# A nanobody against a Caulobacteraceae DUF1801 protein

The target, a DUF1801 domain-containing protein: MTDFAALRDALILRLRRAAPGMRTVGEGEGGVSLTSDWRSPLKPDAPMWFGGVRVGKAYVSYHLMPVYTHPALAAKISPALRRRMQGKSCFNFKAHDEALFDELEALTREGAALYGQPYPGG

The starting nanobody: QVQLQESGGGLVQPGGSLRLSCIASGRVSSIMEMGWFRQVPGKERTFVSGIFPEIGITYYVNSVKGRFTISRDRAKNTVYLQMNSLKPEDTAVYYCAASTFVSSRIYWGQGTQVTVSS

The site spans a target loop carrying Ser40, Pro41 and Leu42, strand residues Met48 and Trp49, a helical patch of Met65, Tyr68, Thr69 and Pro71, and a loop around Tyr119. Numbering is sequential along each chain, with no antibody scheme. All structures here are computed, so read every binding effect as a prediction rather than a measurement.

## Beside the target's Leu42 and Tyr119

The nanobody's Gly35 (CDR1) grazes the target's Leu42, and Ser103 (CDR3) grazes its Tyr119 and Pro120. Do histidine in place of Gly35 and lysine in place of Ser103 make a better or a worse binder?

Result: A far worse one, by prediction. No reliable pose emerges, and either mutation could be responsible.

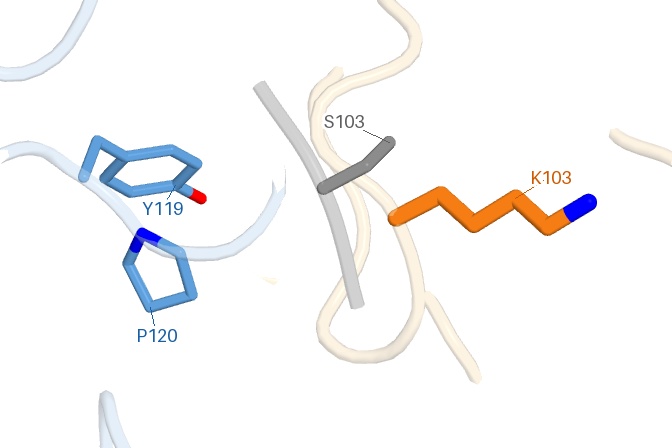
Lysine (orange) replacing Ser103 (gray), beside the target's Tyr119 and Pro120 (blue). Here and below, any dashes link polar atoms that lie close in one sampled model; a bond that most other predictions lack is treated as absent in the text.

Does histidine in place of Ser103, at that same light contact, give the target a stronger partner than the running best?

Result: No, a predicted equivalent, so the starting design stays. Histidine only brushes the target's Tyr119 and Gly121, probably too lightly to matter.

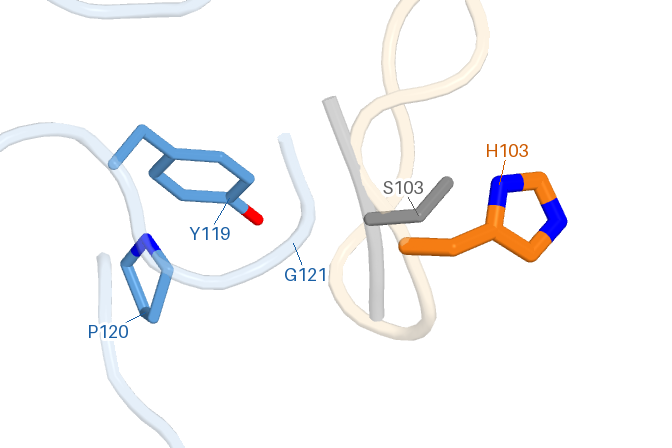
Histidine replacing Ser103, with the target's Tyr119, Pro120 and Gly121.

Asparagine in place of Ser103, again near the target's Tyr119 and Pro120: keep or toss?

Result: Either; predicted binding is about the same, and serine stays. Asparagine skims the same residues, while the nanobody's Phe101 loses its backbone hydrogen bond to the target's Tyr119.

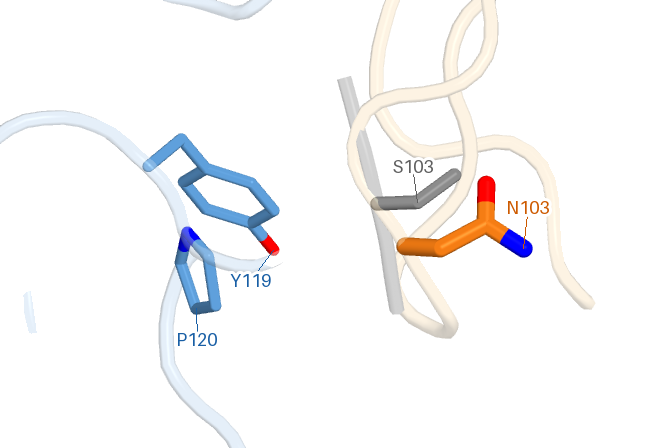
Asparagine replacing Ser103, with the target's Tyr119 and Pro120.

Ser99 in CDR3 rests against the target's Pro41 and Leu42. Does proline in its place help or hurt?

Result: It is predicted to hurt, leaving no dependable pose. Proline restricts the backbone and lacks an amide hydrogen, which may disturb the loop.

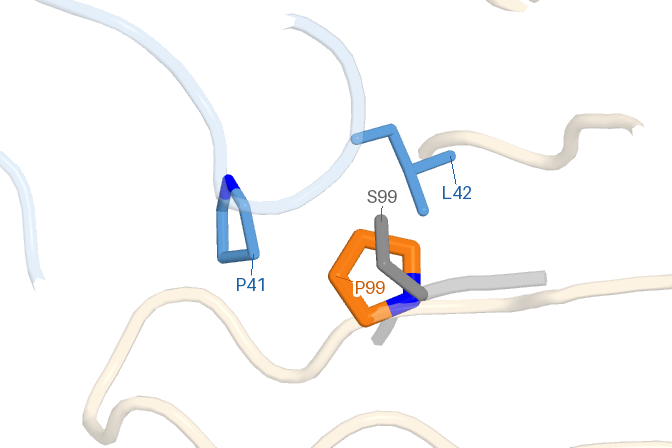
Proline replacing Ser99, with the target's Pro41 and Leu42.

## Across the three CDRs

Glu33 (CDR1) hydrogen-bonds to the target's Ser40 and packs against its Leu42, while Ile55 (CDR2) lies on its Met65 and Tyr68. Where does a mutant with leucine in place of Glu33 and glutamine in place of Ile55 land relative to the running best?

Result: Far below it in predicted binding, with no trustworthy pose. Leucine cannot make the side-chain hydrogen bond, and glutamine brings polarity to a hydrophobic patch; either might matter.

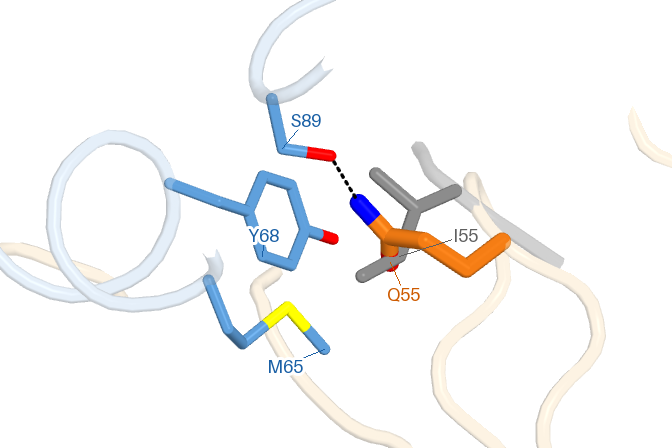
Glutamine replacing Ile55, with the target's Met65, Tyr68 and Ser89.

Is there any binding penalty from leucine in place of Ile55, over the target's Met65 and Tyr68?

Result: None is predicted, and no bonus either, so isoleucine stays. Similarly hydrophobic, leucine covers both residues, though the nanobody's Phe101 again loses its bond to the target's Tyr119.

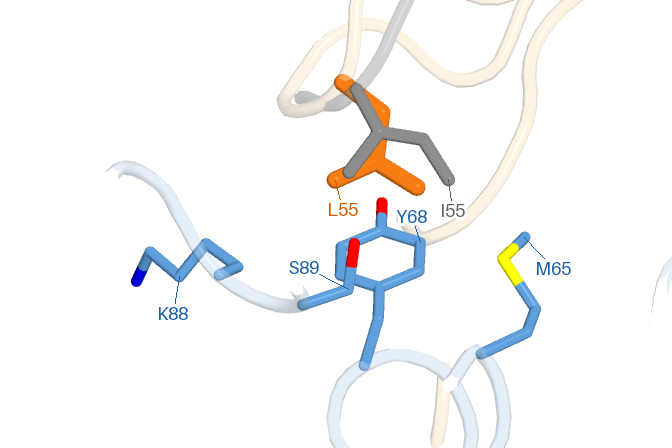
Leucine replacing Ile55, with the target's Met65 and Tyr68.

Beside Ser99 and its contact with the target's Pro41 and Leu42, the backbone of Thr100 hydrogen-bonds to the target's Tyr119. Do glutamate in place of Ser99 and arginine in place of Thr100 make a better or a worse binder?

Result: A much worse one is predicted, and its pose is uncertain. Long, charged side chains may fit poorly here, but their effects cannot be separated.

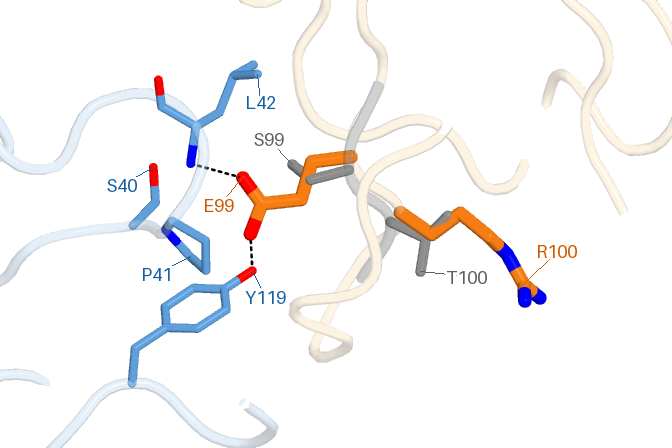
Glutamate and arginine replacing Ser99 and Thr100, with the target's Pro41, Leu42 and Tyr119.

Ile106 (CDR3) packs against the target's Pro41 and Leu42, while Ser103 skims its Tyr119 and Pro120. Do glutamate in place of Ser103 and histidine in place of Ile106 give the target a stronger partner?

Result: No, a weaker one by prediction, without a credible pose. A polar ring may suit that nonpolar contact poorly, though glutamate could also contribute.

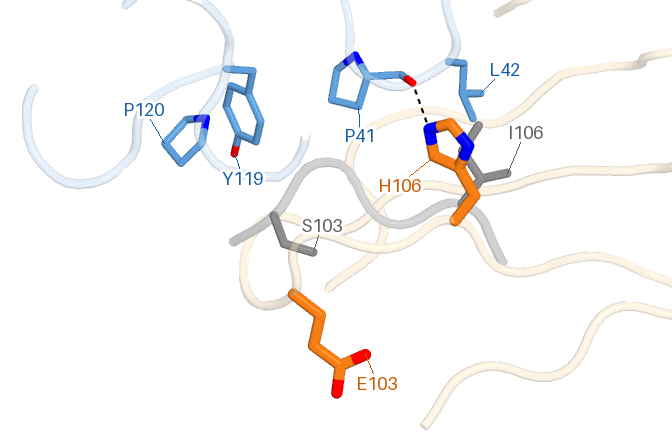
Histidine and glutamate replacing Ile106 and Ser103, with the target's Pro41, Leu42, Tyr119 and Pro120.

Phe101 (CDR3) lies across the target's Tyr68, Thr69 and Pro71 and bonds through its backbone to Tyr119; Ser99 meets the target's Pro41 and Leu42. Glutamine in place of Ser99 with leucine in place of Phe101: keep or toss?

Result: Toss; predicted binding worsens and no pose is reliable. Crowding at 99 or losing the ring at 101 could explain it.

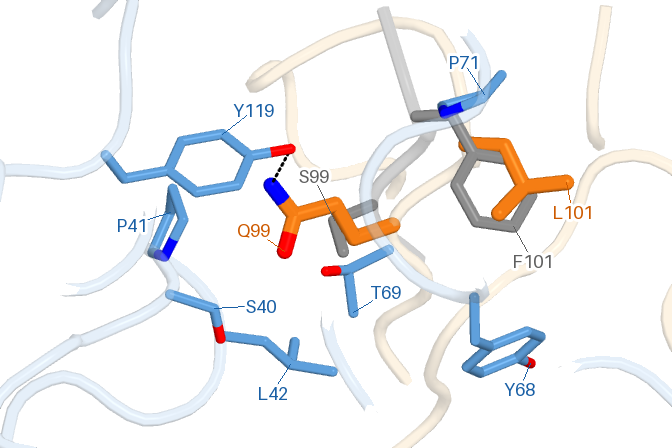
Leucine and glutamine replacing Phe101 and Ser99, with the target's Pro41, Leu42, Tyr68 and Pro71.

Glu33 and Ile106 both touch the target's Leu42, with Glu33 also bonded to its Ser40. Do phenylalanine in place of Glu33 and tyrosine in place of Ile106 help or hurt?

Result: They hurt greatly in the prediction, which settles on no clear pose. The rings may crowd this loop, and phenylalanine cannot supply the hydrogen bond.

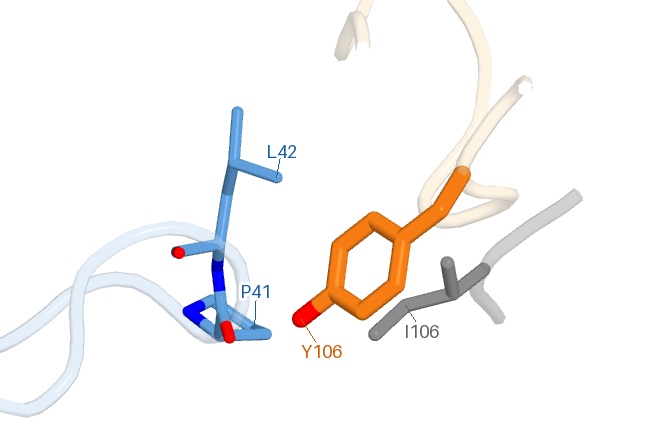
Tyrosine replacing Ile106, with the target's Pro41 and Leu42.

## CDR2 and the surface beneath it

Pro53 (CDR2) grazes the target's Tyr68, Ile55 covers its Met65 and Tyr68, and Ile106 meets its Pro41 and Leu42. Where does a mutant with tyrosine in place of Pro53 and valine in place of both isoleucines land?

Result: Far above the running best in predicted binding, so all three mutations carry forward. The valines keep the isoleucines' contacts, Tyr53 only grazes the target's Tyr68, and the backbone of the nanobody's Glu54 gains a hydrogen bond to that residue. CDR2 may sit better, but no single mutation can take the credit.

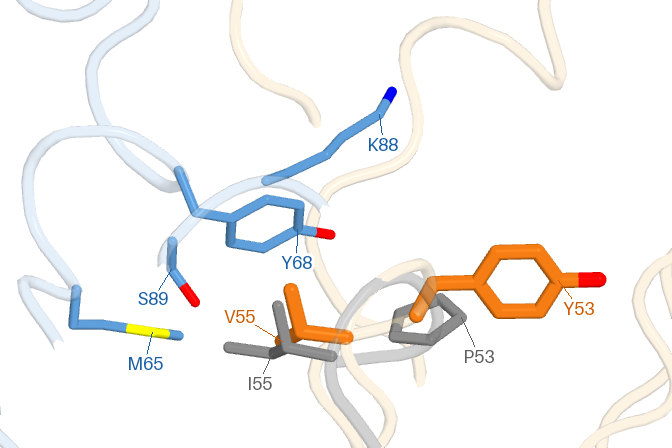
Valine and tyrosine replacing Ile55 and Pro53, with the target's Met65 and Tyr68.

Tyr59 (CDR2) leans on the target's Lys43 and Met48. Is there any penalty from methionine in its place?

Result: Yes, a large predicted penalty. Methionine loses both contacts and just brushes the target's Ala46, suggesting that the broad ring bridges this surface better.

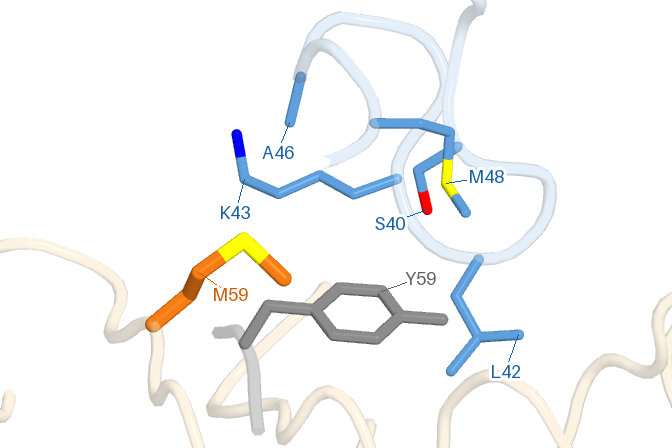
Methionine replacing Tyr59, with the target's Lys43, Ala46 and Met48.

Tyr53 makes only glancing contact with the target's Tyr68. Does glutamine in its place make a better or a worse binder?

Result: A far worse one, as modelled. Glutamine grazes the same residue, and the nanobody's Ser99 even gains contact with the target's Leu42, so contacts do not explain the drop.

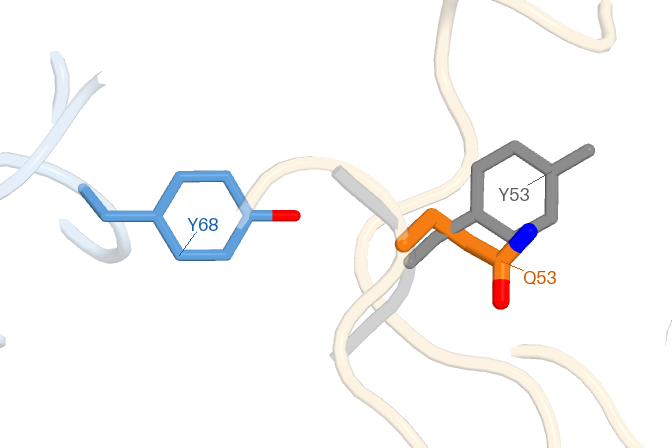
Glutamine replacing Tyr53, with the target's Tyr68.

Does glutamine in place of Tyr59, over the target's Lys43 and Met48, give a stronger partner?

Result: No, a weaker one is predicted. Glutamine retains the target's Lys43 and hydrogen-bonds to its Pro47 backbone, but loses Met48. Both replacements at 59 give up that contact, which probably matters.

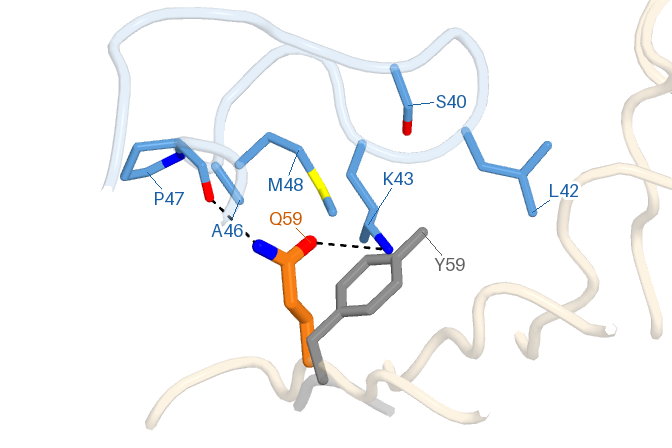
Glutamine replacing Tyr59, with the target's Lys43, Pro47 and Met48.

## The helical patch and its neighboring loops

In CDR3, Ser99 now rests on the target's Pro41, Thr100 grazes its Tyr119, and Ser104 shares a backbone hydrogen bond with its Pro120. Tyrosine in place of Ser99, serine in place of Thr100 and glutamate in place of Ser104: keep or toss?

Result: Toss; predicted binding falls sharply. Tyr99 reaches the target's Pro41 and Tyr119, but Ser100 makes no lasting contact and Glu104 loses the bond. Phe101 also loses the target's Tyr68 and Tyr119, and Val106 its Pro41, suggesting that the three mutations together displace CDR3.

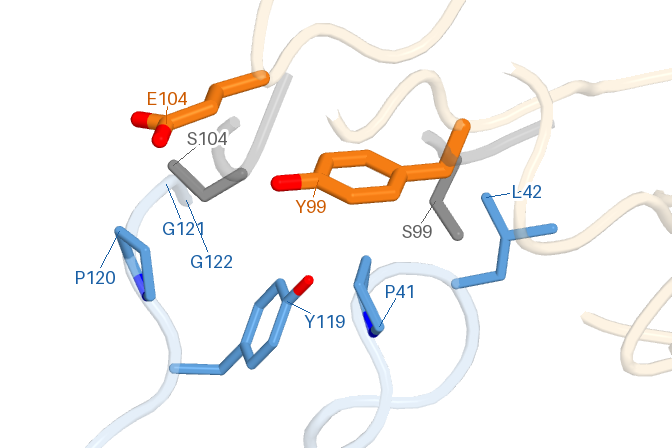
Tyrosine and glutamate replacing Ser99 and Ser104, with the target's Pro41, Tyr119 and Pro120.

Phe101 spans the target's Tyr68, Thr69 and Pro71, with a backbone bond to its Tyr119. Does aspartate in its place help or hurt?

Result: It is predicted to hurt badly. Aspartate meets the target's His70 and Pro71 and hydrogen-bonds to its Ala72 backbone, while the nanobody's Phe52 and Glu54 lose their packing and bond, respectively, with the target's Tyr68. The ring probably helps seat the nanobody on this patch.

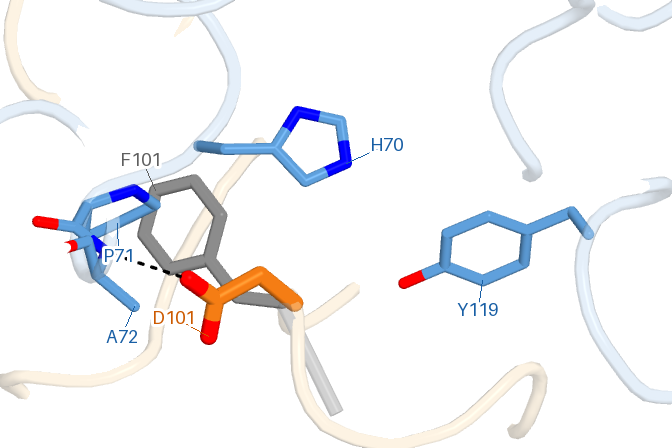
Aspartate replacing Phe101, with the old binder overlaid on the new pose and the target's His70, Pro71, Ala72 and Tyr119.

Glu54 packs against the target's Tyr68 and bonds to it through the backbone, while Val102 (CDR3) skims its Gly121. Where does a mutant with glycine in place of Glu54 and tyrosine in place of Val102 land?

Result: Far above the running best by prediction, and both mutations carry forward. Gly54 keeps the backbone bond. Tyr102 packs against the target's Pro71, bonds to its Ala72 backbone, and takes over Phe101's backbone bond to its Tyr119. These contacts plausibly help, though glycine's share is unknown.

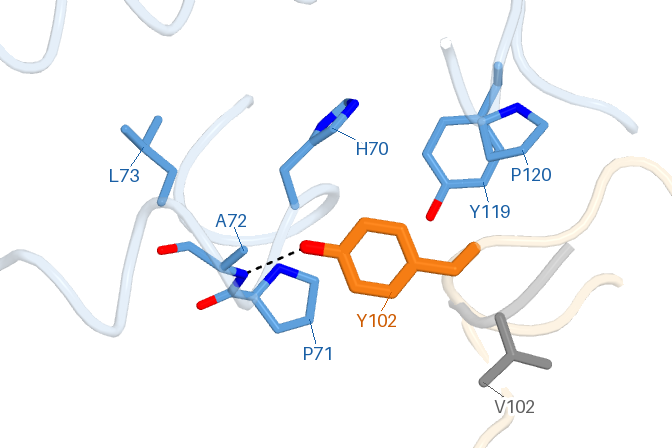
Tyrosine replacing Val102, with the target's Pro71, Ala72 and Tyr119.

Phe52 (CDR2) touches the target's Ser40, Met48, Met65, Tyr68 and Thr69. Is there any penalty from methionine in its place?

Result: None; it is a predicted bonus, and methionine stays. It keeps only the target's Met65, Tyr68 and Thr69, while Ile57 loses the target's Met65 and Tyr102 its bond to the target's Ala72. A flexible chain may fit more comfortably, but the contacts alone do not explain the gain.

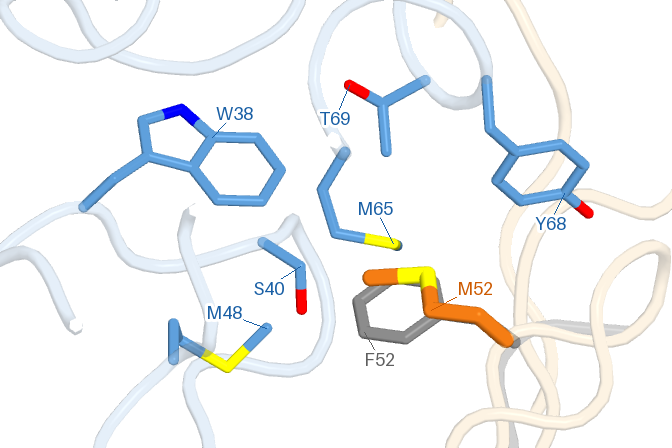
Methionine replacing Phe52, with the target's Ser40, Met48, Met65, Tyr68 and Thr69.

## What this target wants

The best design overall carries Met52, Tyr53, Gly54, Val55, Tyr102 and Val106. It has a confidently modelled interface and is predicted to bind far better than the start.

Its sequence: QVQLQESGGGLVQPGGSLRLSCIASGRVSSIMEMGWFRQVPGKERTFVSGIMYGVGITYYVNSVKGRFTISRDRAKNTVYLQMNSLKPEDTAVYYCAASTFYSSRVYWGQGTQVTVSS

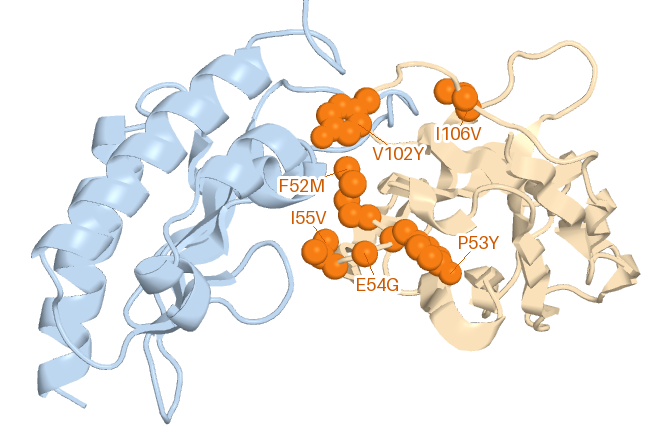
The final complex, with the target pale blue, the nanobody pale orange and the changed side chains as orange spheres.

The predictions favor hydrophobic cover for the target's helical patch, supplied by the nanobody's Met32, Met52, Val55, Phe101 and Tyr102. Backbone hydrogen bonds link Met32 and Gly54 to the target's Tyr68, and Tyr102 to its Tyr119. Tyrosine is favored at 59, against the target's Met48, and over glutamine at 53 despite little contact.

Around the target's Pro41 and Leu42, they favor retaining a small Ser99, an aliphatic residue at 106, and Glu33 with its bond to the target's Ser40, though this evidence comes mostly from combined mutations. Position 103 accepts histidine or asparagine without benefit. The predictions argue against proline at 99, aspartate at 101, and trading the ring at 53 or 59 for a flexible chain.